# A nanobody against a Streptomyces MoaD/ThiS family protein

This site on a Streptomyces MoaD/ThiS family protein posed a problem of mixed chemistry. Hydrophobic side chains on its strands and helix lay among acidic and basic ones, so a binder had to cover greasy surface while leaving the charges paired or solvated.

Target sequence: MYRVTIIRKGQPADRRTATTGGDLRNIVYDVIRAEGSEITDSDHSGLIRLIGNARSMADVDGFAALEFGDTAITIRSHIA

Starting nanobody: QVQLQESGGGLVQPGGSLRLSCAASGSSISGYTMGWYRQAPGKQREPVAISLSIGRADYAEPVKGRFTISRDNAQNKVYLQMNSLKPEDTAVYYCWLYDPRLFTSSWGQGTQVTVSS

A model of the two together, with the target as the first chain:
Amino acid sequence: MYRVTIIRKGQPADRRTATTGGDLRNIVYDVIRAEGSEITDSDHSGLIRLIGNARSMADVDGFAALEFGDTAITIRSHIA
Amino acid sequence: QVQLQESGGGLVQPGGSLRLSCAASGSSISGYTMGWYRQAPGKQREPVAISLSIGRADYAEPVKGRFTISRDNAQNKVYLQMNSLKPEDTAVYYCWLYDPRLFTSSWGQGTQVTVSS
């Protein structure tokens, strides 16, 4: 289980929970789409690797972050 | 390659304060995510305070309101101000730097913080 925080410029933190890697991916894609960006086929493979790496880092180190422009997504594993 | 050196650790009584410093060399810290982790004996290293490259900070729940992370880009340093220290804050504190474009990180060697009567 992951605690996920979406941090957008000029907005309060948006806190969510993700149970699976698929949940994490859906959250990341929602954030990217909300920023008006199109996700191309070539972007998919890169984003899947990015999300997988962030998930692995959170599992090992307890924290990871993905950063896109002025937006960040932080991922904390079950420990705190 | 970025190198990180922590300083400012020591022994302090409960309720006391310390300020940790992390000096970076080899590159400017501008554009990096940086932060502090800690590791108590027999426990996993855990994130404490993160300064995101976007200019926002993220804190672990046990330290919210007590710890403050800050940057000095001109001096290429990151600080952790630790107030209202508790025995459970006793740990080796590590400076951490993350490059979000390369997905690589660098670690300092650690500085010991001990909170005890």

Numbering runs sequentially along each chain, not by an antibody scheme. Initially, the binder's CDR2 lay across the target's strands, CDR3 reached the helix, and framework residues met target D61 and F63. Every structure was modelled and every binding effect predicted from those models, with nothing measured. Each design was made by editing the best binder so far, called the parent.

1. Relative to the parent, L52V with Y98R was predicted to bind worse. Binder L52 had rested on target T74, and binder Y98 on target M57. The edits shortened one side chain and put a charge beside methionine, but the variant could not be placed reliably enough to examine either.

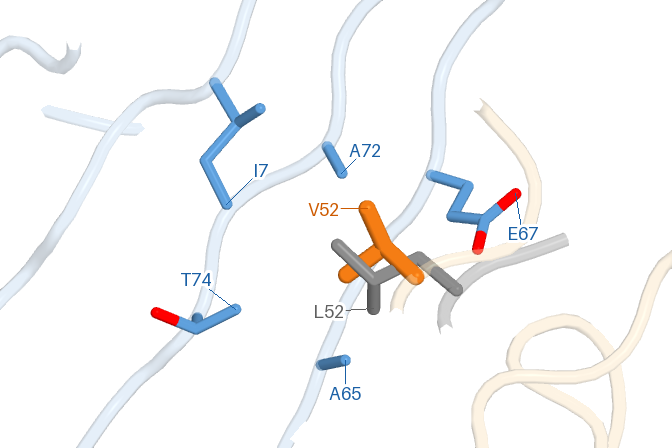
L52V near target A65, E67 and T74, with the old side chain gray, the new one orange and target residues blue. The close-ups each come from a single predicted structure, whose polar contacts are dashed; the discussion ignores those that don't recur across predictions.

2. R56Y with Y98I impaired predicted binding. Binder R56 had lain against target I7 and hydrogen-bonded to the backbone of target R8. Tyrosine may not have reproduced that bond, but the new pose was uncertain, and the binder residue facing target M57 had changed too.

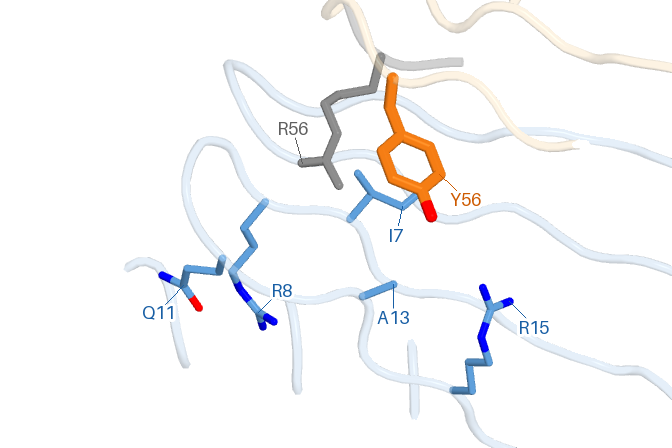
R56Y near target I7, R8 and R15.

3. D58E with P100L made the nanobody a poorer predicted binder than the parent. Binder D58 had formed a salt bridge with target R76, while binder P100 touched target E67. No dependable pose emerged. Glutamate's extra reach or the loss of proline's rigidity could have been responsible.

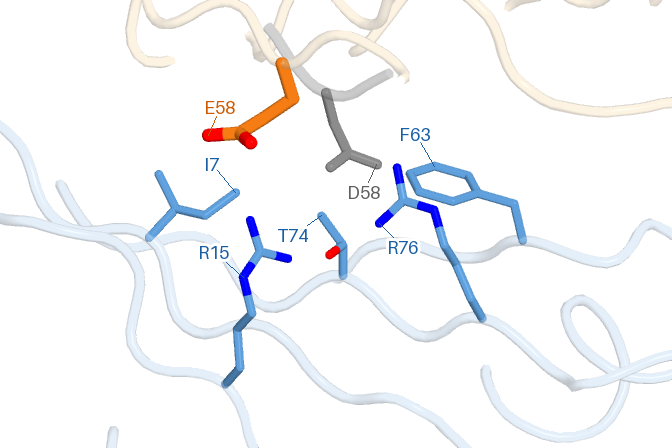
D58E near target F63, T74 and R76.

4. Once T33V and L52G were made, the modelled interaction was undermined. Valine lacked the hydroxyl with which binder T33 had bonded to target E67, and glycine left no side chain to cover target T74. Both were plausible costs, though the new geometry remained unresolved.

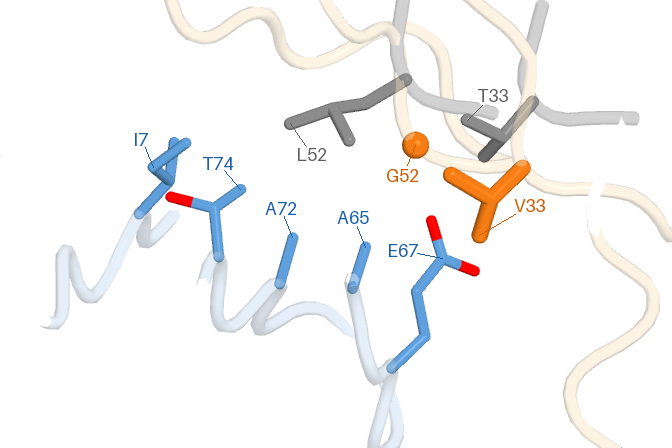
L52G and T33V near target A65, E67 and T74.

5. The binding prediction for Y59N with Y98F was a loss. Binder Y59 had only grazed target R76, and phenylalanine retained the ring that had met target M57. Those contacts did not explain the result, and the variant had no trustworthy pose.

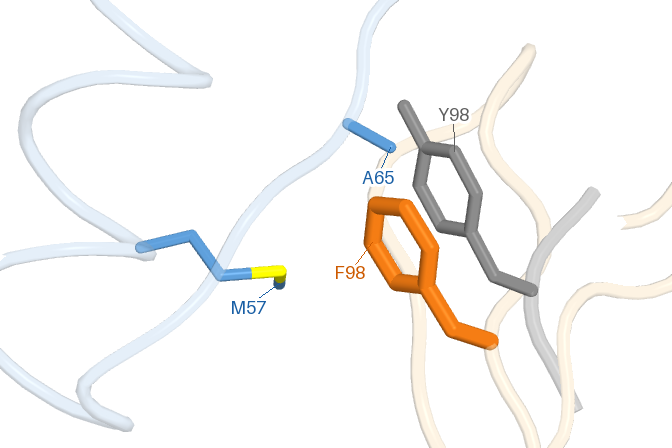
Y98F near target M57 and A65.

6. I54Q with D58S made computed binding weaker. Binder I54 had packed against target D70 and A72. Glutamine made that position polar, while serine removed the charge paired with target R76. Without a settled pose, either explanation remained an inference.

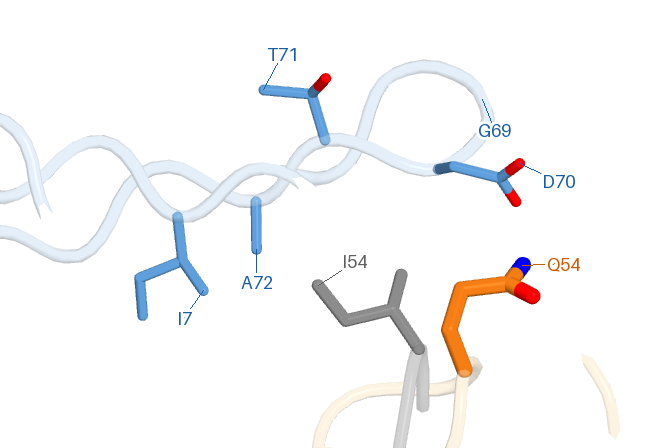
I54Q near target D70, T71 and A72.

7. Relative to the parent, A57T with L102R was expected to bind about the same. Neither binder position made a persistent target contact before or after, which probably explained the tolerance for even a new charge. The starting design remained the parent.

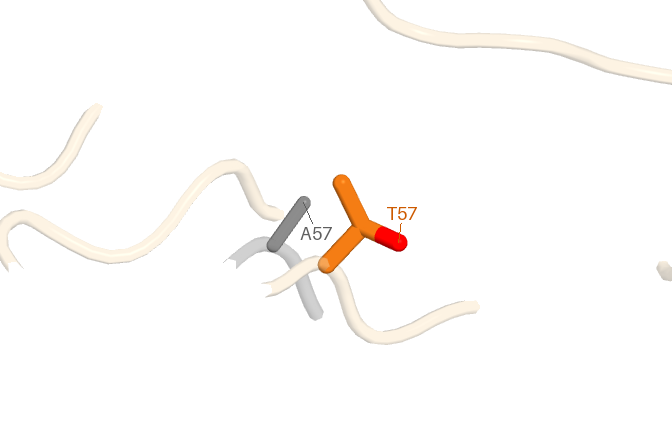
A57T, with no target residue close enough to be drawn.

8. R56L with A57F greatly improved predicted binding. Binder L56 gave up arginine's backbone hydrogen bond but packed against target I7, R8 and K9. A neutral, aliphatic side chain plausibly suited this basic loop, lying along its hydrocarbon portions without repulsion. Binder F57 only brushed target I7, although an indirect contribution could not be excluded. Elsewhere, the backbone of binder P47 gained a hydrogen bond to target R76, and binder I54 and D58 gained packing on target E67 and I7, respectively. Both edits were carried forward.

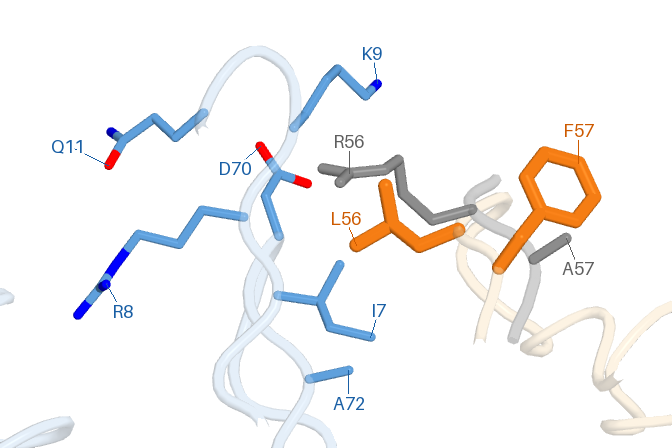
R56L and A57F near target I7, R8 and K9.

9. L56N with Y59W made a far poorer predicted binder than the new parent. Binder N56 kept target I7 but lost R8 and K9, suggesting that a polar amide could not replace leucine's packing. Binder W59, like the tyrosine, scarcely reached target R76. Binder I54 also lost its packing on target E67, as did binder D58 on target I7 and T74.

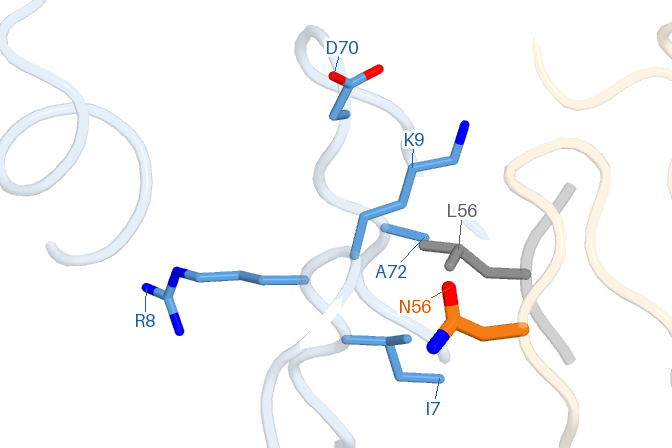
L56N near target I7, R8 and K9.

10. Once F57I and F103L were made, the computed interaction was severely undermined. Binder F57 had been marginal to the interface, whereas binder F103 had nestled among target L50, N53, A54 and L66. Leucine may have underfilled that patch, but the edits were not separated and no reliable pose was found.

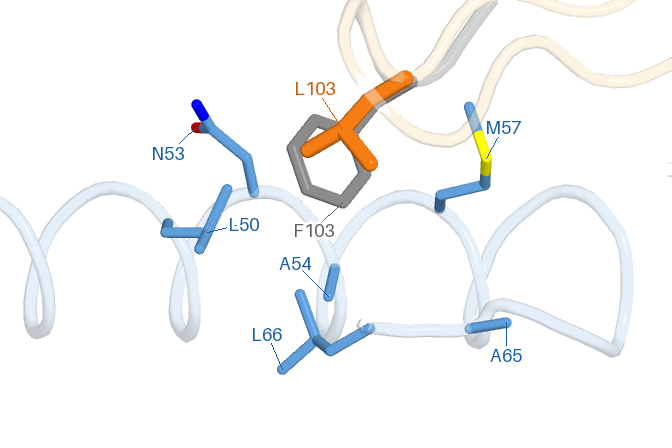
F103L near target L50, N53, A54 and L66.

11. The prediction for D58N with P100A was a large loss of binding. Binder D58 had packed on target I7, F63 and T74, hydrogen-bonded to T74 and paired with R76. Asparagine kept the size but could not form the salt bridge, while alanine removed the proline ring beside target E67. The resulting arrangement was uncertain.

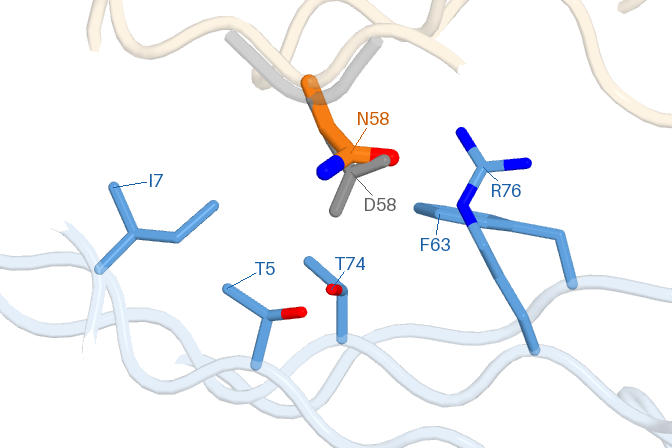
D58N, laid onto the earlier design's pose, near target I7, F63, T74 and R76.

12. Y59R with S105V made predicted binding much weaker. Binder S105 had hydrogen-bonded to target D61, which a valine side chain could not do, and binder R59 may have brought positive charge near target R76. The variant could not be positioned with confidence.

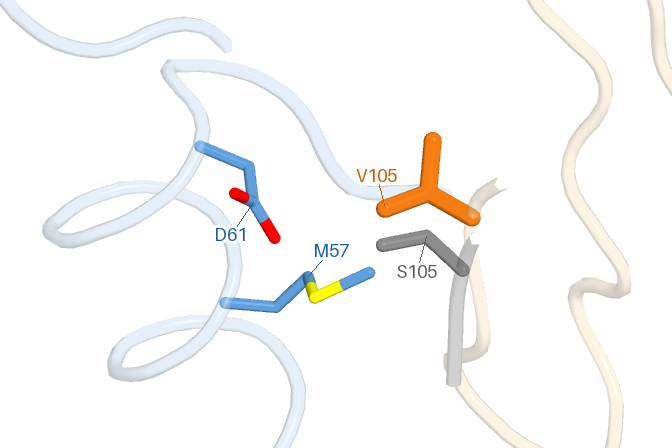
S105V near target M57 and D61.

13. Relative to the parent, L52I with L56K was predicted to bind far worse. Binder residue 52 exchanged target F63 and T74 for E67. Binder K56 kept target I7 but left R8 and K9 for A72 and D70, bonding to the latter's backbone, perhaps because like charges pushed it away. Binder D58 also lost target I7. The new contacts apparently did not compensate.

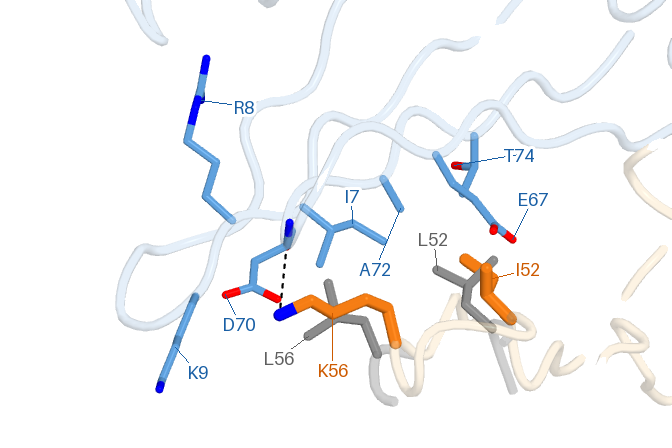
L56K and L52I near target I7, K9, E67, D70 and T74.

14. T33H with W96N improved modelled binding. Binder H33 packed against target E67 where threonine had hydrogen-bonded. Binder N96 made no lasting contact, giving up tryptophan's bond to target D61 and its packing on target F63. Binder Y37 and Y98 now met F63, possibly using the vacated space, although Y37 lost its contacts with target D61. Binder I54 lost target T71 but gained a backbone hydrogen bond to target E67. The benefit seemed to lie in this repacking, and both edits were kept.

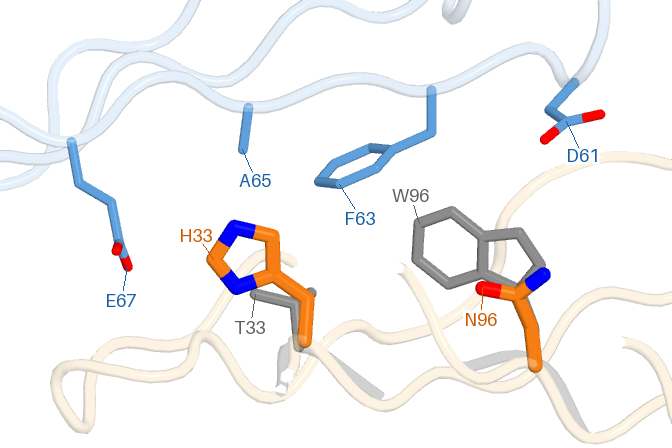
T33H and W96N near target D61, F63, A65 and E67.

15. I50V with Y98T made a better predicted binder than that parent. Binder V50 still touched target F63. Binder T98 retained target M57 but shed tyrosine's contacts with target F63, A64 and the A65 backbone. Meanwhile, binder H33 gained target A65, and the backbone of binder S53 bonded to target E67. Smaller side chains may have let neighbouring loops settle. Earlier replacements of Y98 had different parents and partner edits, so size alone was no established explanation. Both edits were carried forward.

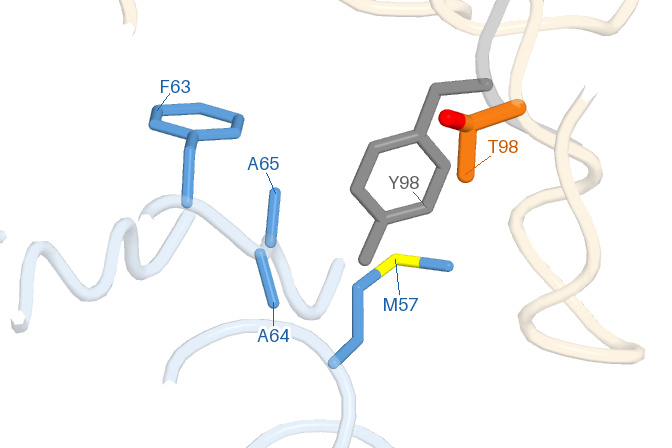
Y98T near target M57, F63, A64 and A65.

16. Once L52H and F103Y were made, the predicted interaction was greatly weakened. Binder L52 had covered target F63, and binder F103 had sat among target L50, N53, A54, M57 and L66. Both edits added polar groups at largely hydrophobic contacts, a possible desolvation cost, though no credible pose was available to check.

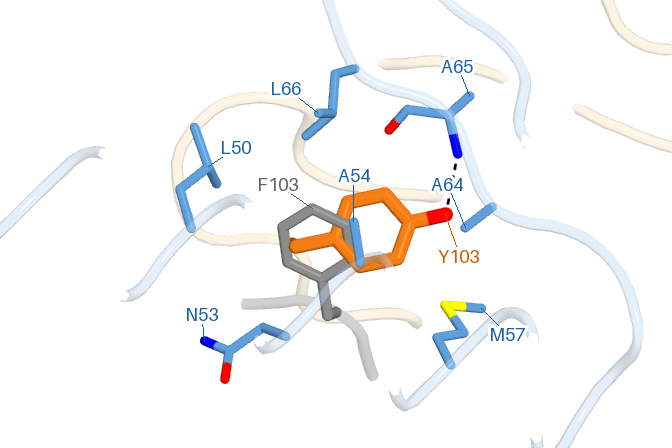
F103Y near target L50, N53, A54, M57 and L66.

17. The binding prediction for I54V with Y59Q was a loss. Binder V54 kept its backbone bond and packing with target E67 but no longer reached target D70, suggesting that valine was too short. Binder Q59 remained at the fringe of target R76. Binder H33 lost target A65, while binder D58 gained target I7. The parent was retained.

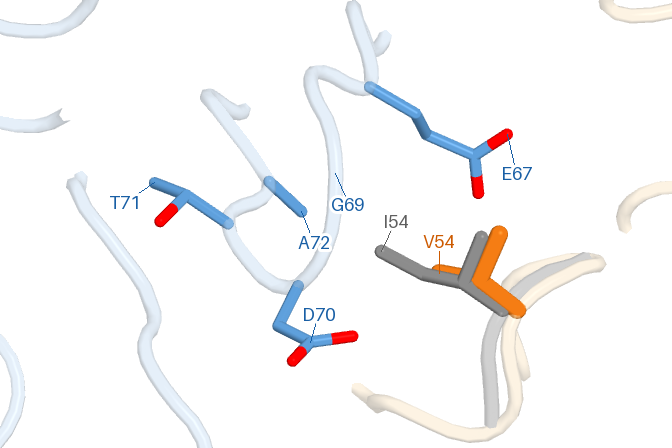
I54V near target E67, D70 and A72.

The best overall was design 15, which carried T33H, I50V, R56L, A57F, W96N and Y98T. Its interface was confidently modelled, and it was predicted to bind far better than the start.

Final nanobody: QVQLQESGGGLVQPGGSLRLSCAASGSSISGYHMGWYRQAPGKQREPVAVSLSIGLFDYAEPVKGRFTISRDNAQNKVYLQMNSLKPEDTAVYYCNLTDPRLFTSSWGQGTQVTVSS

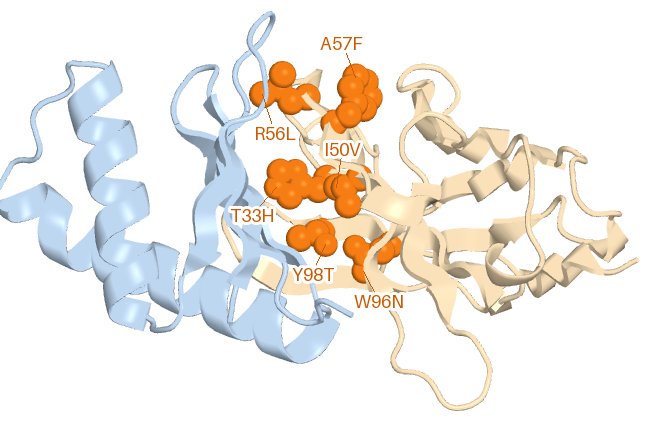
The final complex, with the target pale blue, the binder pale orange and side chains that differ from the start as orange spheres.

Because edits came in pairs, the preferences of single positions remained inferences. The predictions favored hydrophobic binder side chains at the main packing sites: leucine at 56 against target I7 and K9, phenylalanine at 103 against the helix and target L66, and valine at 50 with leucine at 52 over target F63. Around these, they favored aspartate at binder 58 for target T74 and R76, with binder H33, S53 and I54 gathered about target E67. Framework Y37, P47 and W107 covered the target's D61 to F63 stretch, and smaller polar residues at binder 96 and 98 suited the final combination. The predictions argued against a positive or polar side chain at binder 56, replacing the aspartate at 58, shortening 52 or 54, and shrinking or adding polarity to the ring at 103.